# Design review: a nanobody against ribosome-binding factor A

Target, ribosome-binding factor A from an unclassified Candidatus Omnitrophota bacterium: MQGKRIERVATLVKHELGEALTKRLRDPRIGFVTVTEVKLSDDLKYAQVFYSVLGTDEEKQNTAKGLKKARGFLQHELAIALKLRLTPHLTFVLDSSLDQGMKIDRILKSIHEENTVEKQCLIP

Starting nanobody: QVQLQESGGGSVQAGGSLRLSCVASGSDFSIYVMDWYRQAPGKQRELVAGIQPDGRTGYGDFVKGRFTISRDNAKNTVYLQMDSLKPEDTAVYYCAARPYPGSASDYPYWGHGTQVTVSS

Structure prediction before any mutation:
């Protein structure tokens, strides 16, 4: 279910969580985590945060524990960054697929077929 | 506006070692998640290793302790030390930079790739 508002907020939440996870959260249990998707409820009160971990099963389990303990911190960081009166309640869901690799390939192929060659030349 | 340039690829015998480098220019390297990907002919591009701004690392299961990613923020460089190389490691290796641990759509910067060839 994607209104333009919900999609914009979900993208902002994904990016702010990524920044918080890589720059401000200092929990050694959290390994190499990637936020793969954020799904928001229609009323913006709840967010499912899908993530993957590049690593062993032990690192995945430790990351899950760290994220659970860090939920309050991450919700606080979102409130500050997005200037929200009410912050969505975060639930973390391990993305057990290898979607990151597959999603990258699909994006690269679609971009190459249209305008991506020009953007690649301009960006690098 | 970030430019990434890989180097250090080449041909080695099985069991050998290579050290790949990726130098970033045009932006503050220290804020980026840096990744190494590889793509063999006829295969999908796969994530080999990643390193976050705070130094956390991750490796694909196929690496099995043979590769080490590191970064030197003073030199805007990320490295991939590749030991105990196997013919299966033959691929073009790409450096990539992203500002968040987000989805694939958040990879705005890619290098041109460097060829690694491992012969029997």
């Amino acid at each position: 279910m994607q209104g333009k508002r919900i999609e914009r907020v979900a993208t902002l939440v994904k990016h702010e969580l990524g920044e918080a996870l890589t720059k401000r959260l200092r929990d050694p249990r959290i390994g190499f985590v990637t936020v793969t998707e954020v799904k928001l409820s229609d009323d913006l009160k709840y967010a499912q945060v899908f993530y993957s971990v590049l690593g062993t099963d032990e690192e995945k389990q430790n990351t899950a524990k760290g994220l659970k303990k860090a939920r309050g911190f991450l919700q606080h960081e979102l409130a500050i960054a997005l200037k929200l009166r009410l912050t969505p309640h975060l639930t973390f869901v391990l993305d057990s697929s290898l979607d990151q690799g597959m999603k990258i390939d699909r994006i690269l192929k679609s971009i190459h077929e249209e305008n991506t060659v020009e953007k690649q030349c301009l960006i690098p | 506006q970030v430019q990434l340039q890989e180097s250090g690829g080449g041909s080695v015998q099985a069991g050998g070692s290579l050290r790949l480098s990726c130098v970033a220019s045009g932006s503050d390297f220290s804020i980026y998640v840096m990744d190494w990907y590889r793509q063999a002919p006829g295969k999908q591009r796969e994530l080999v290793a990643g390193i976050q701004p705070d130094g956390r690392t991750g490796y694909g299961d196929f690496v099995k302790g043979r590769f080490t990613i590191s970064r030197d923020n003073a030199k805007n460089t990320v490295y991939l030390q590749m030991d105990s190389l196997k013919p299966e490691d033959t691929a073009v290796y790409y450096c990539a930079a992203r500002p968040y641990p987000g989805s694939a759509s958040d990879y705005p910067y890619w290098g041109h790739g460097t060829q690694v060839t491992v012969s029997s």

The site combined a helical stretch of the target (Lys14 to Arg24), the following loop (Leu25 to Phe32) and a strand (Val33 to Val35), with Leu54 nearby. The nanobody's CDR2 lay against target Thr22, Gly31 and Phe32, while CDR3 reached target Lys14, His15 and Gly18. Numbering is sequential along each chain, not by antibody convention, and all mutations are in the binder. Every structure and binding effect here was computed and would need confirming by experiment.

Round 1. Y59R replaced a CDR2 tyrosine that grazed target Leu54 and Gly55. The predicted outcome for target engagement was essentially no change, and the starting design remained the current lead. Arginine was just as peripheral, which probably explains the tolerance.

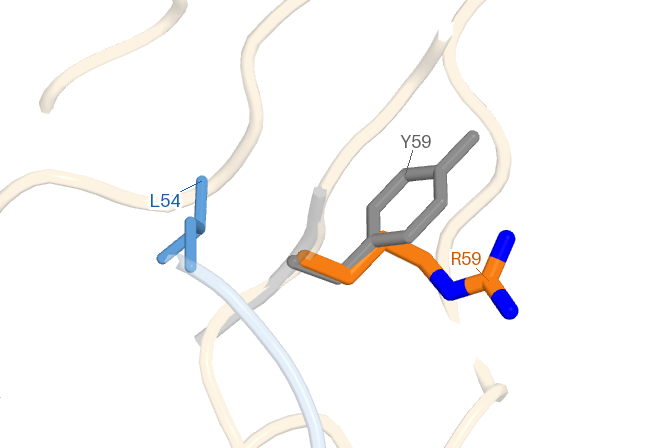
Y59R beside target Leu54, with the old side chain gray, the new one orange and target residues blue. In every panel, a dashed line is a polar contact in that particular model; the text goes by what most predictions agree on, which may be fewer bonds.

Round 2. Q52H/Y59I/G102H changed three residues. Gln52 had rested on target Thr22 and Phe32 and hydrogen-bonded to the backbone of target Val33, Tyr59 was marginal, and Gly102 had skimmed target Thr34 and Val35. Applied together, the mutations favored predicted binding and were kept. In a shifted pose, His52 preserved the glutamine's contacts, Ile59 stayed marginal, and His102 lay against target His15 and hydrogen-bonded to it. That new contact may have helped, but no mutation was tested alone.

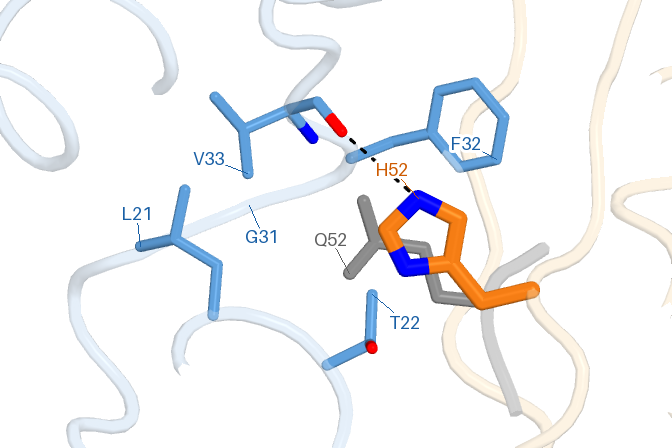
Q52H among target Leu21, Thr22, Gly31, Phe32 and Val33.

Round 3. D35S/R98K/H102F altered Asp35, at the edge of target Phe32; Arg98, hydrogen-bonded to target Thr34; and His102, the partner of target His15. In this variant, modelled recognition was far poorer, with no reliable placement on the target. Phenylalanine lacks histidine's hydrogen-bonding nitrogens and lysine is shorter than arginine, but the blame could not be divided.

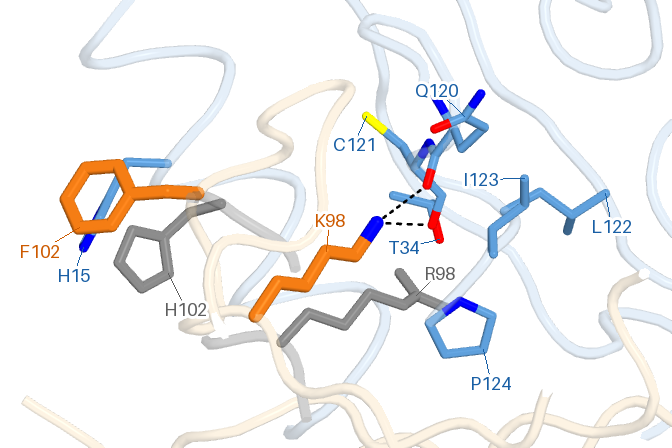
H102F and R98K with target His15, Thr34 and Gln120 to Pro124.

Round 4. Y100F removed the hydroxyl from a CDR3 ring lying on target Gly18, Glu19 and Thr22. Afterward, the binder was expected to bind about as before, and the current lead kept tyrosine. The pose moved and Phe100 retained only target Thr22, suggesting that the hydroxyl and the other two contacts contributed little.

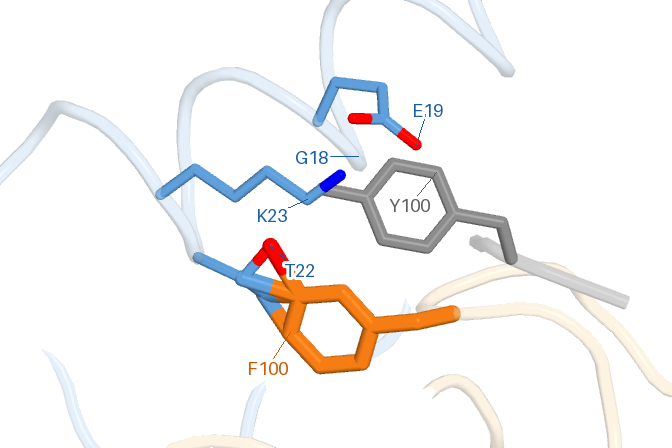
Y100F beside target Gly18, Glu19, Thr22 and Lys23.

Round 5. R98N shortened and neutralized the CDR3 side chain that touched and hydrogen-bonded to target Thr34. The computed outcome was a large loss, leaving no credible complex. Asparagine can also form hydrogen bonds, so arginine's reach or charge probably mattered.

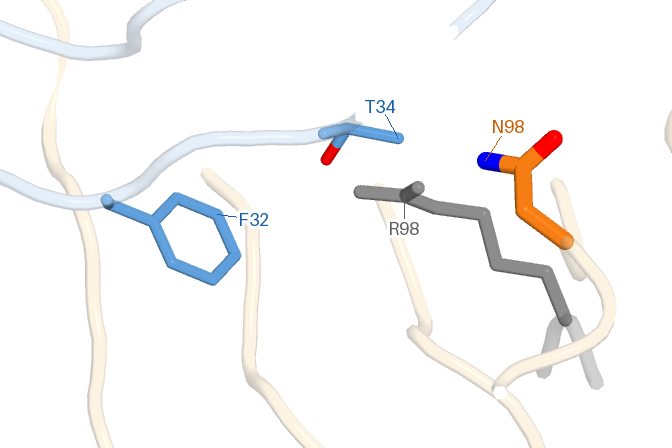
R98N near target Phe32 and Thr34.

Round 6. G50N/R56N/H102W replaced Gly50, just within reach of target Phe32 and Leu54; Arg56, hydrogen-bonded to the backbone of target Leu21 and Gly31; and His102, still against target His15. The combination strongly disfavored predicted binding, and the binder found no dependable position. Either crowding or lost hydrogen bonds could have been responsible.

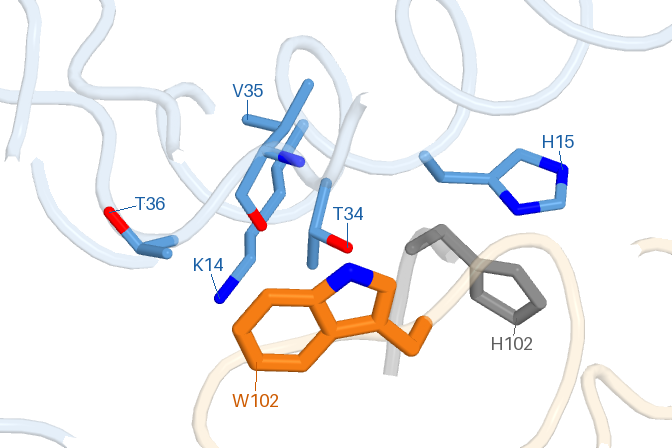
H102W, overlaid on the earlier pose, with target Lys14, His15 and Thr34 to Thr36.

Round 7. R56D reversed the charge of the residue bonded to the backbone of target Leu21 and Gly31. Predicted recognition was much poorer, and no convincing complex formed. Arginine can donate several hydrogen bonds to backbone carbonyls, whereas the short, negative aspartate offers no side-chain donor, a likely cause of the loss.

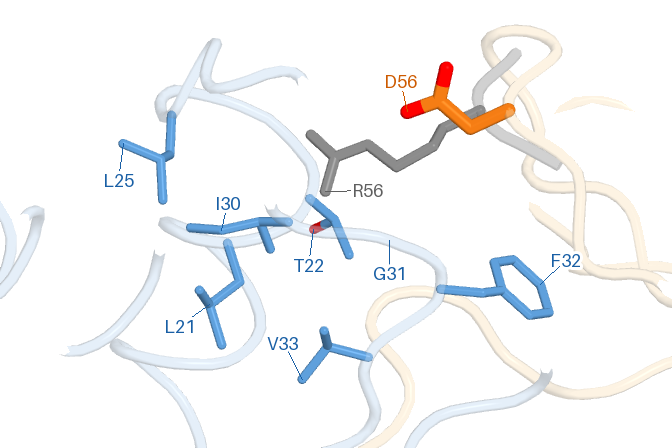
R56D with target Leu21, Thr22, Leu25 and Ile30 to Val33.

Round 8. D54I put a branched hydrophobic residue in place of a CDR2 aspartate that only brushed target Thr22. The binder was then predicted to bind more tightly and became the current lead. With the pose adjusted, Ile54 contacted target Thr22, Lys23, Arg24 and Arg26 and formed a main-chain hydrogen bond with Thr22. Binder Pro53 gained target Lys23 and binder Arg56 bonded to the backbone of target Ile30, although binder Arg98 lost its bond to target Thr34. Despite the patch's positive charge, covering the hydrocarbon stems of its side chains apparently counted for more than offering an acid.

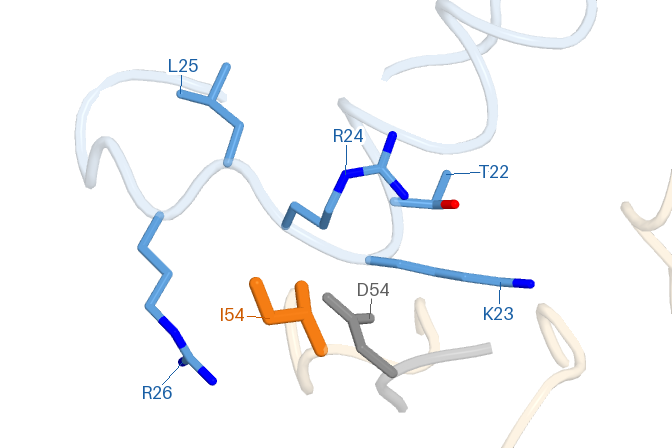
D54I against target Thr22 to Arg26.

Round 9. I51Y/P53E/G58V changed Pro53, which sat on target Thr22 and Lys23, along with Ile51 and Gly58, both lightly touching target Phe32, and Gly58 also Leu54. The predicted outcome was a heavy loss, without a trustworthy binding mode. Added bulk or loss of the rigid proline may have distorted CDR2.

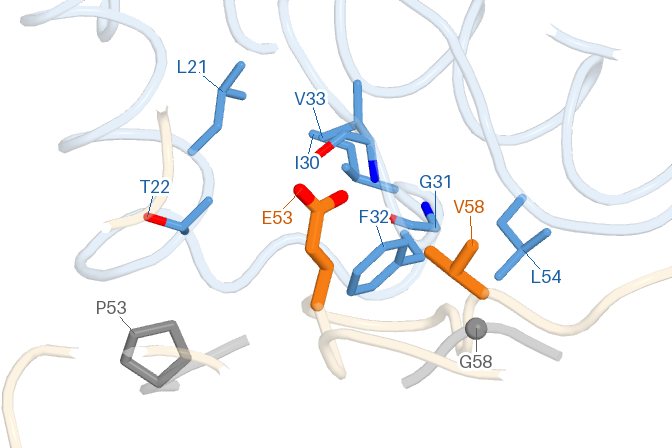
P53E and G58V, overlaid on the earlier pose, with target Leu21, Thr22, Ile30 to Val33 and Leu54.

Round 10. G50R placed a long, charged side chain where glycine had just reached target Phe32 and Leu54. Applied to the current lead, it sharply disfavored modelled binding, and no placement was reliable. There was probably little room beside these hydrophobic residues, which would also fit the result with asparagine in round 6.

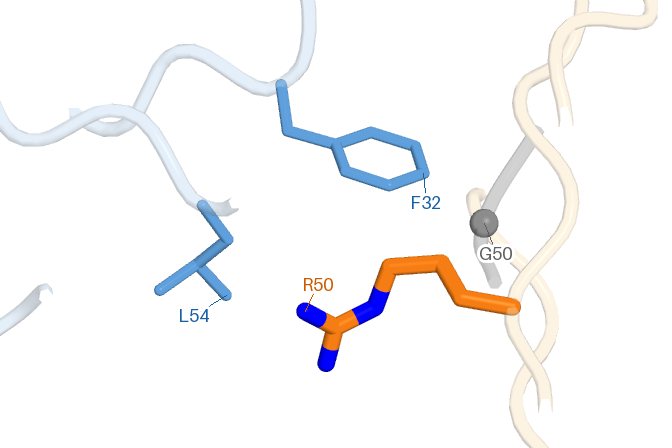
G50R near target Phe32 and Leu54.

Round 11. I31E/H52L/G58W replaced Ile31, on the fringe of target Lys23; His52, nestled against target Thr22, Phe32 and Val33; and Gly58, near target Phe32 and Leu54. Computed recognition was far poorer, with no well-defined complex. Leucine cannot supply histidine's hydrogen bond to the target Val33 backbone, and tryptophan may not have fitted, but neither effect was isolated.

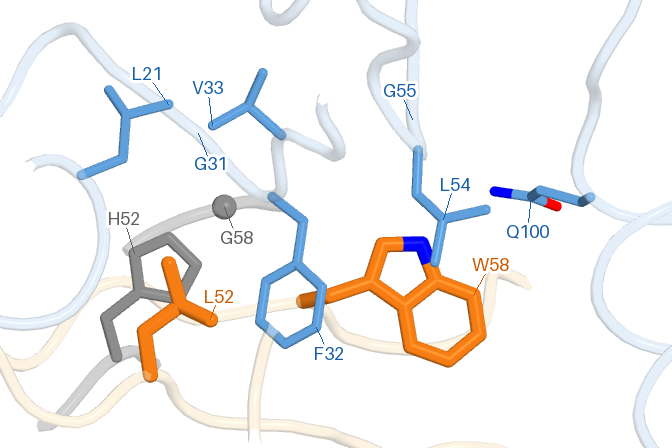
H52L and G58W with target Leu21, Gly31 to Val33, Leu54 and Gly55.

Round 12. H52Q/I54D/H102G restored three starting residues. His52 had been bonded to target Val33 and Ile54 had covered the target's Thr22 to Arg26 patch, while His102 by now only skimmed target His15. After the reversion, the binder was expected to bind more loosely, so the current lead stood. The pose shifted, Gln52 lacked the backbone bond and Asp54 retreated to a slight contact with target Thr22. New main-chain bonds from binder Pro101 and Gly102 to target Glu19 and Val35 evidently did not compensate.

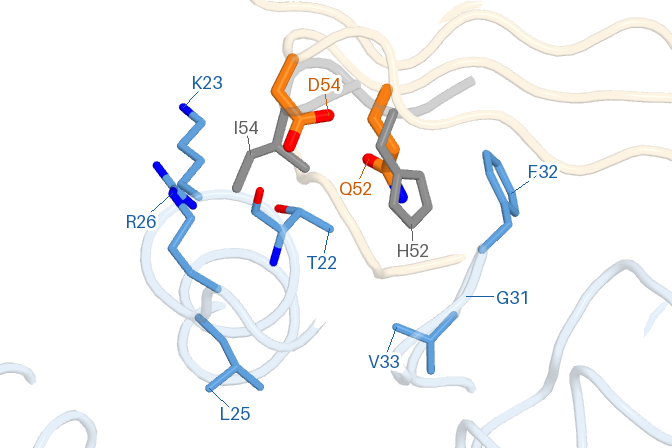
H52Q and I54D with target Thr22, Lys23, Leu25, Arg26 and Gly31 to Val33.

Round 13. P108F exchanged a CDR3 proline that had no consistent contact with the target. The predicted outcome was an improvement, and the mutation was carried forward. Phe108 made no lasting contact either, but in the altered pose binder Arg98 regained its bond to target Thr34, while binder Tyr100 touched target His15 and His102 bonded to it again. The effect was presumably indirect, through the shape of CDR3.

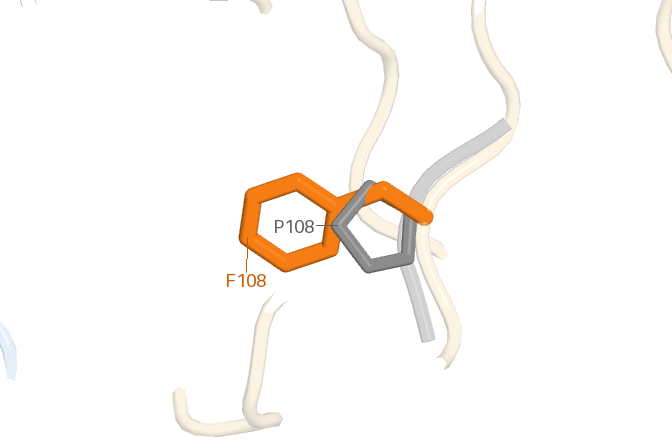
P108F, with the old binder overlaid on the new pose and no target residue near enough to draw.

Round 14. P101R replaced the proline resting on target Gly18, Glu19 and Thr22. It disfavored predicted binding and was dropped. Arg101 reached target His15 and formed a salt bridge with Glu19, but the pose moved and binder Tyr100 and His102 both left target His15. The charge pair apparently could not offset those losses.

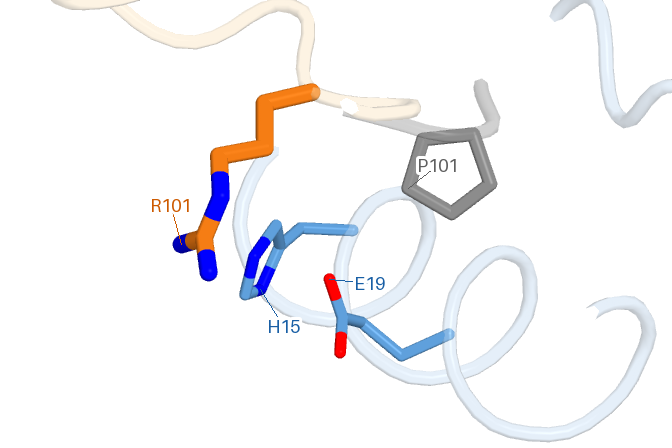
P101R with target His15 and Glu19, the old binder overlaid on the new pose.

Round 15. P101E put an acid in place of the same helix-facing proline. Modelled recognition was poorer, and proline stayed. As the binder shifted, Glu101 met target Lys14 and His15, and binder Tyr100 gained target Glu19, Thr22 and a hydrogen bond to Lys23. Binder His102 again lost target His15. Since both charges had this effect, proline's compact, rigid shape probably held the loop in register.

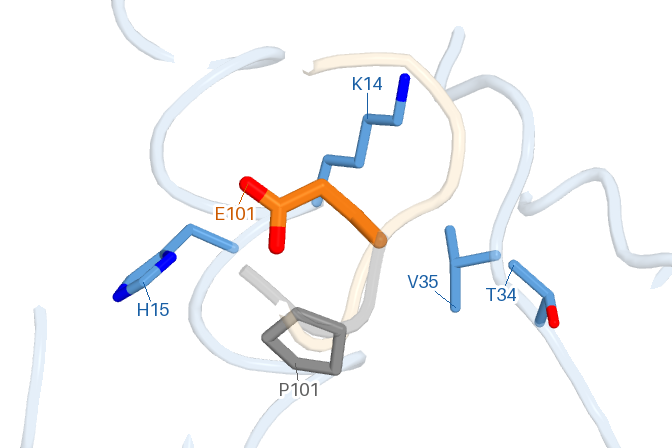
P101E with target Lys14, His15, Thr34 and Val35, the old binder overlaid on the new pose.

Round 16. I51M/H52W/Y100S changed Ile51, at the margin of target Phe32; His52, bonded to the target Val33 backbone; and Tyr100, against target His15. The binder was then predicted to bind much more loosely. Met51 stayed marginal, Ser100 only grazed the helix, and Trp52 added target Leu21 but lacked the hydrogen bond. In the new pose, CDR3 gained bonds to target Lys14 and Val35, but binder Val33 and Ile54 lost a contact and a main-chain bond, respectively, with target Thr22, and binder Pro53 left target Lys23. The larger ring may have displaced CDR2, though it was not tested alone.

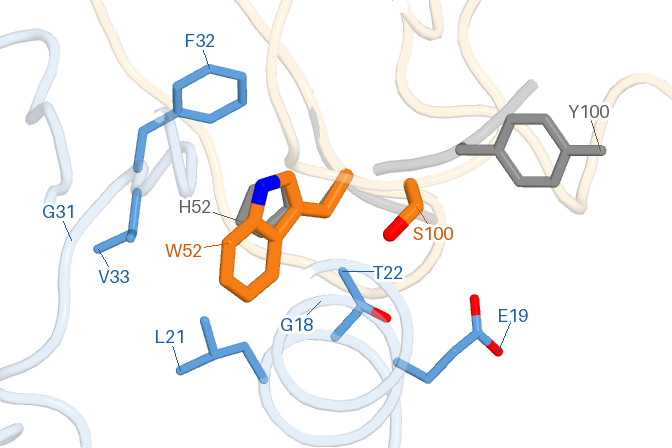
H52W and Y100S with target Gly18, Glu19, Leu21, Thr22 and Gly31 to Val33, the old binder overlaid on the new pose.

Round 17. G50P/I54V/R98Y replaced Gly50, near target Phe32 and Leu54; Ile54, on the patch beginning at target Thr22; and Arg98, touching target Phe32 and bonded to Thr34. The computed outcome was a large loss, with no credible complex. Positions 50 and 98 had already proved sensitive, so this said little about valine at 54.

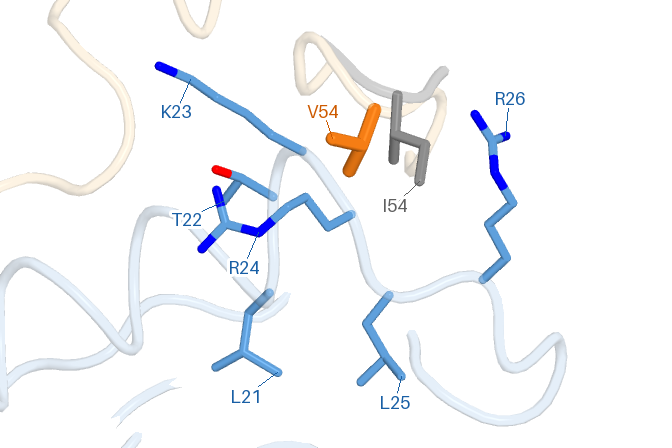
I54V, overlaid on the earlier pose, with target Leu21 to Arg26.

The best design was the round 13 variant, Q52H/D54I/Y59I/G102H/P108F, with a confidently modelled interface and far better predicted binding than the start.

Final nanobody: QVQLQESGGGSVQAGGSLRLSCVASGSDFSIYVMDWYRQAPGKQRELVAGIHPIGRTGIGDFVKGRFTISRDNAKNTVYLQMDSLKPEDTAVYYCAARPYPHSASDYFYWGHGTQVTVSS

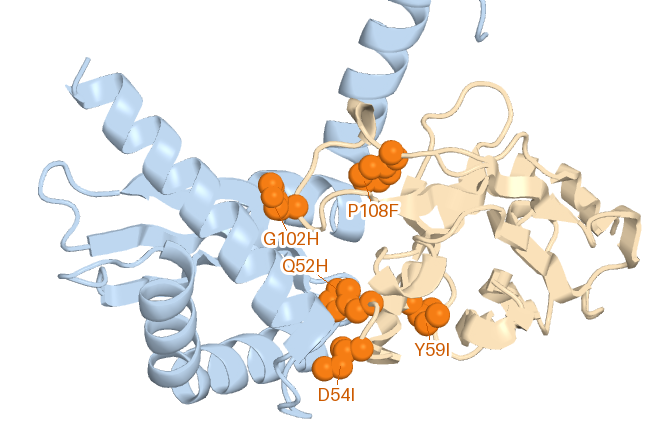
The final complex, with the target pale blue, the binder pale orange and side chains that differ from the start as orange spheres.

The predictions favored a CDR2 fitted closely around target Thr22 and Phe32. That meant a modest-sized hydrogen-bonding residue at binder position 52 for the target Val33 backbone, proline at 53, hydrophobic isoleucine at 54 for the Thr22 to Arg26 patch, and arginine at 56 for the backbone of target Leu21, Leu25 and Ile30. In CDR3, they favored Arg98 beside target Phe32 and Thr34, Pro101 on the helix and His102 against target His15, with Phe108 apparently helping indirectly. The support for binder positions 52, 53 and 102 came only from combined mutations.

Binder position 59 tolerated varied side chains, and position 100 tolerated loss of its hydroxyl. The predictions argued against replacing binder Gly50, shortening Arg56 or Arg98, or putting either charge at 101. Enlarging Gly58 also looked risky, though it was never tried alone.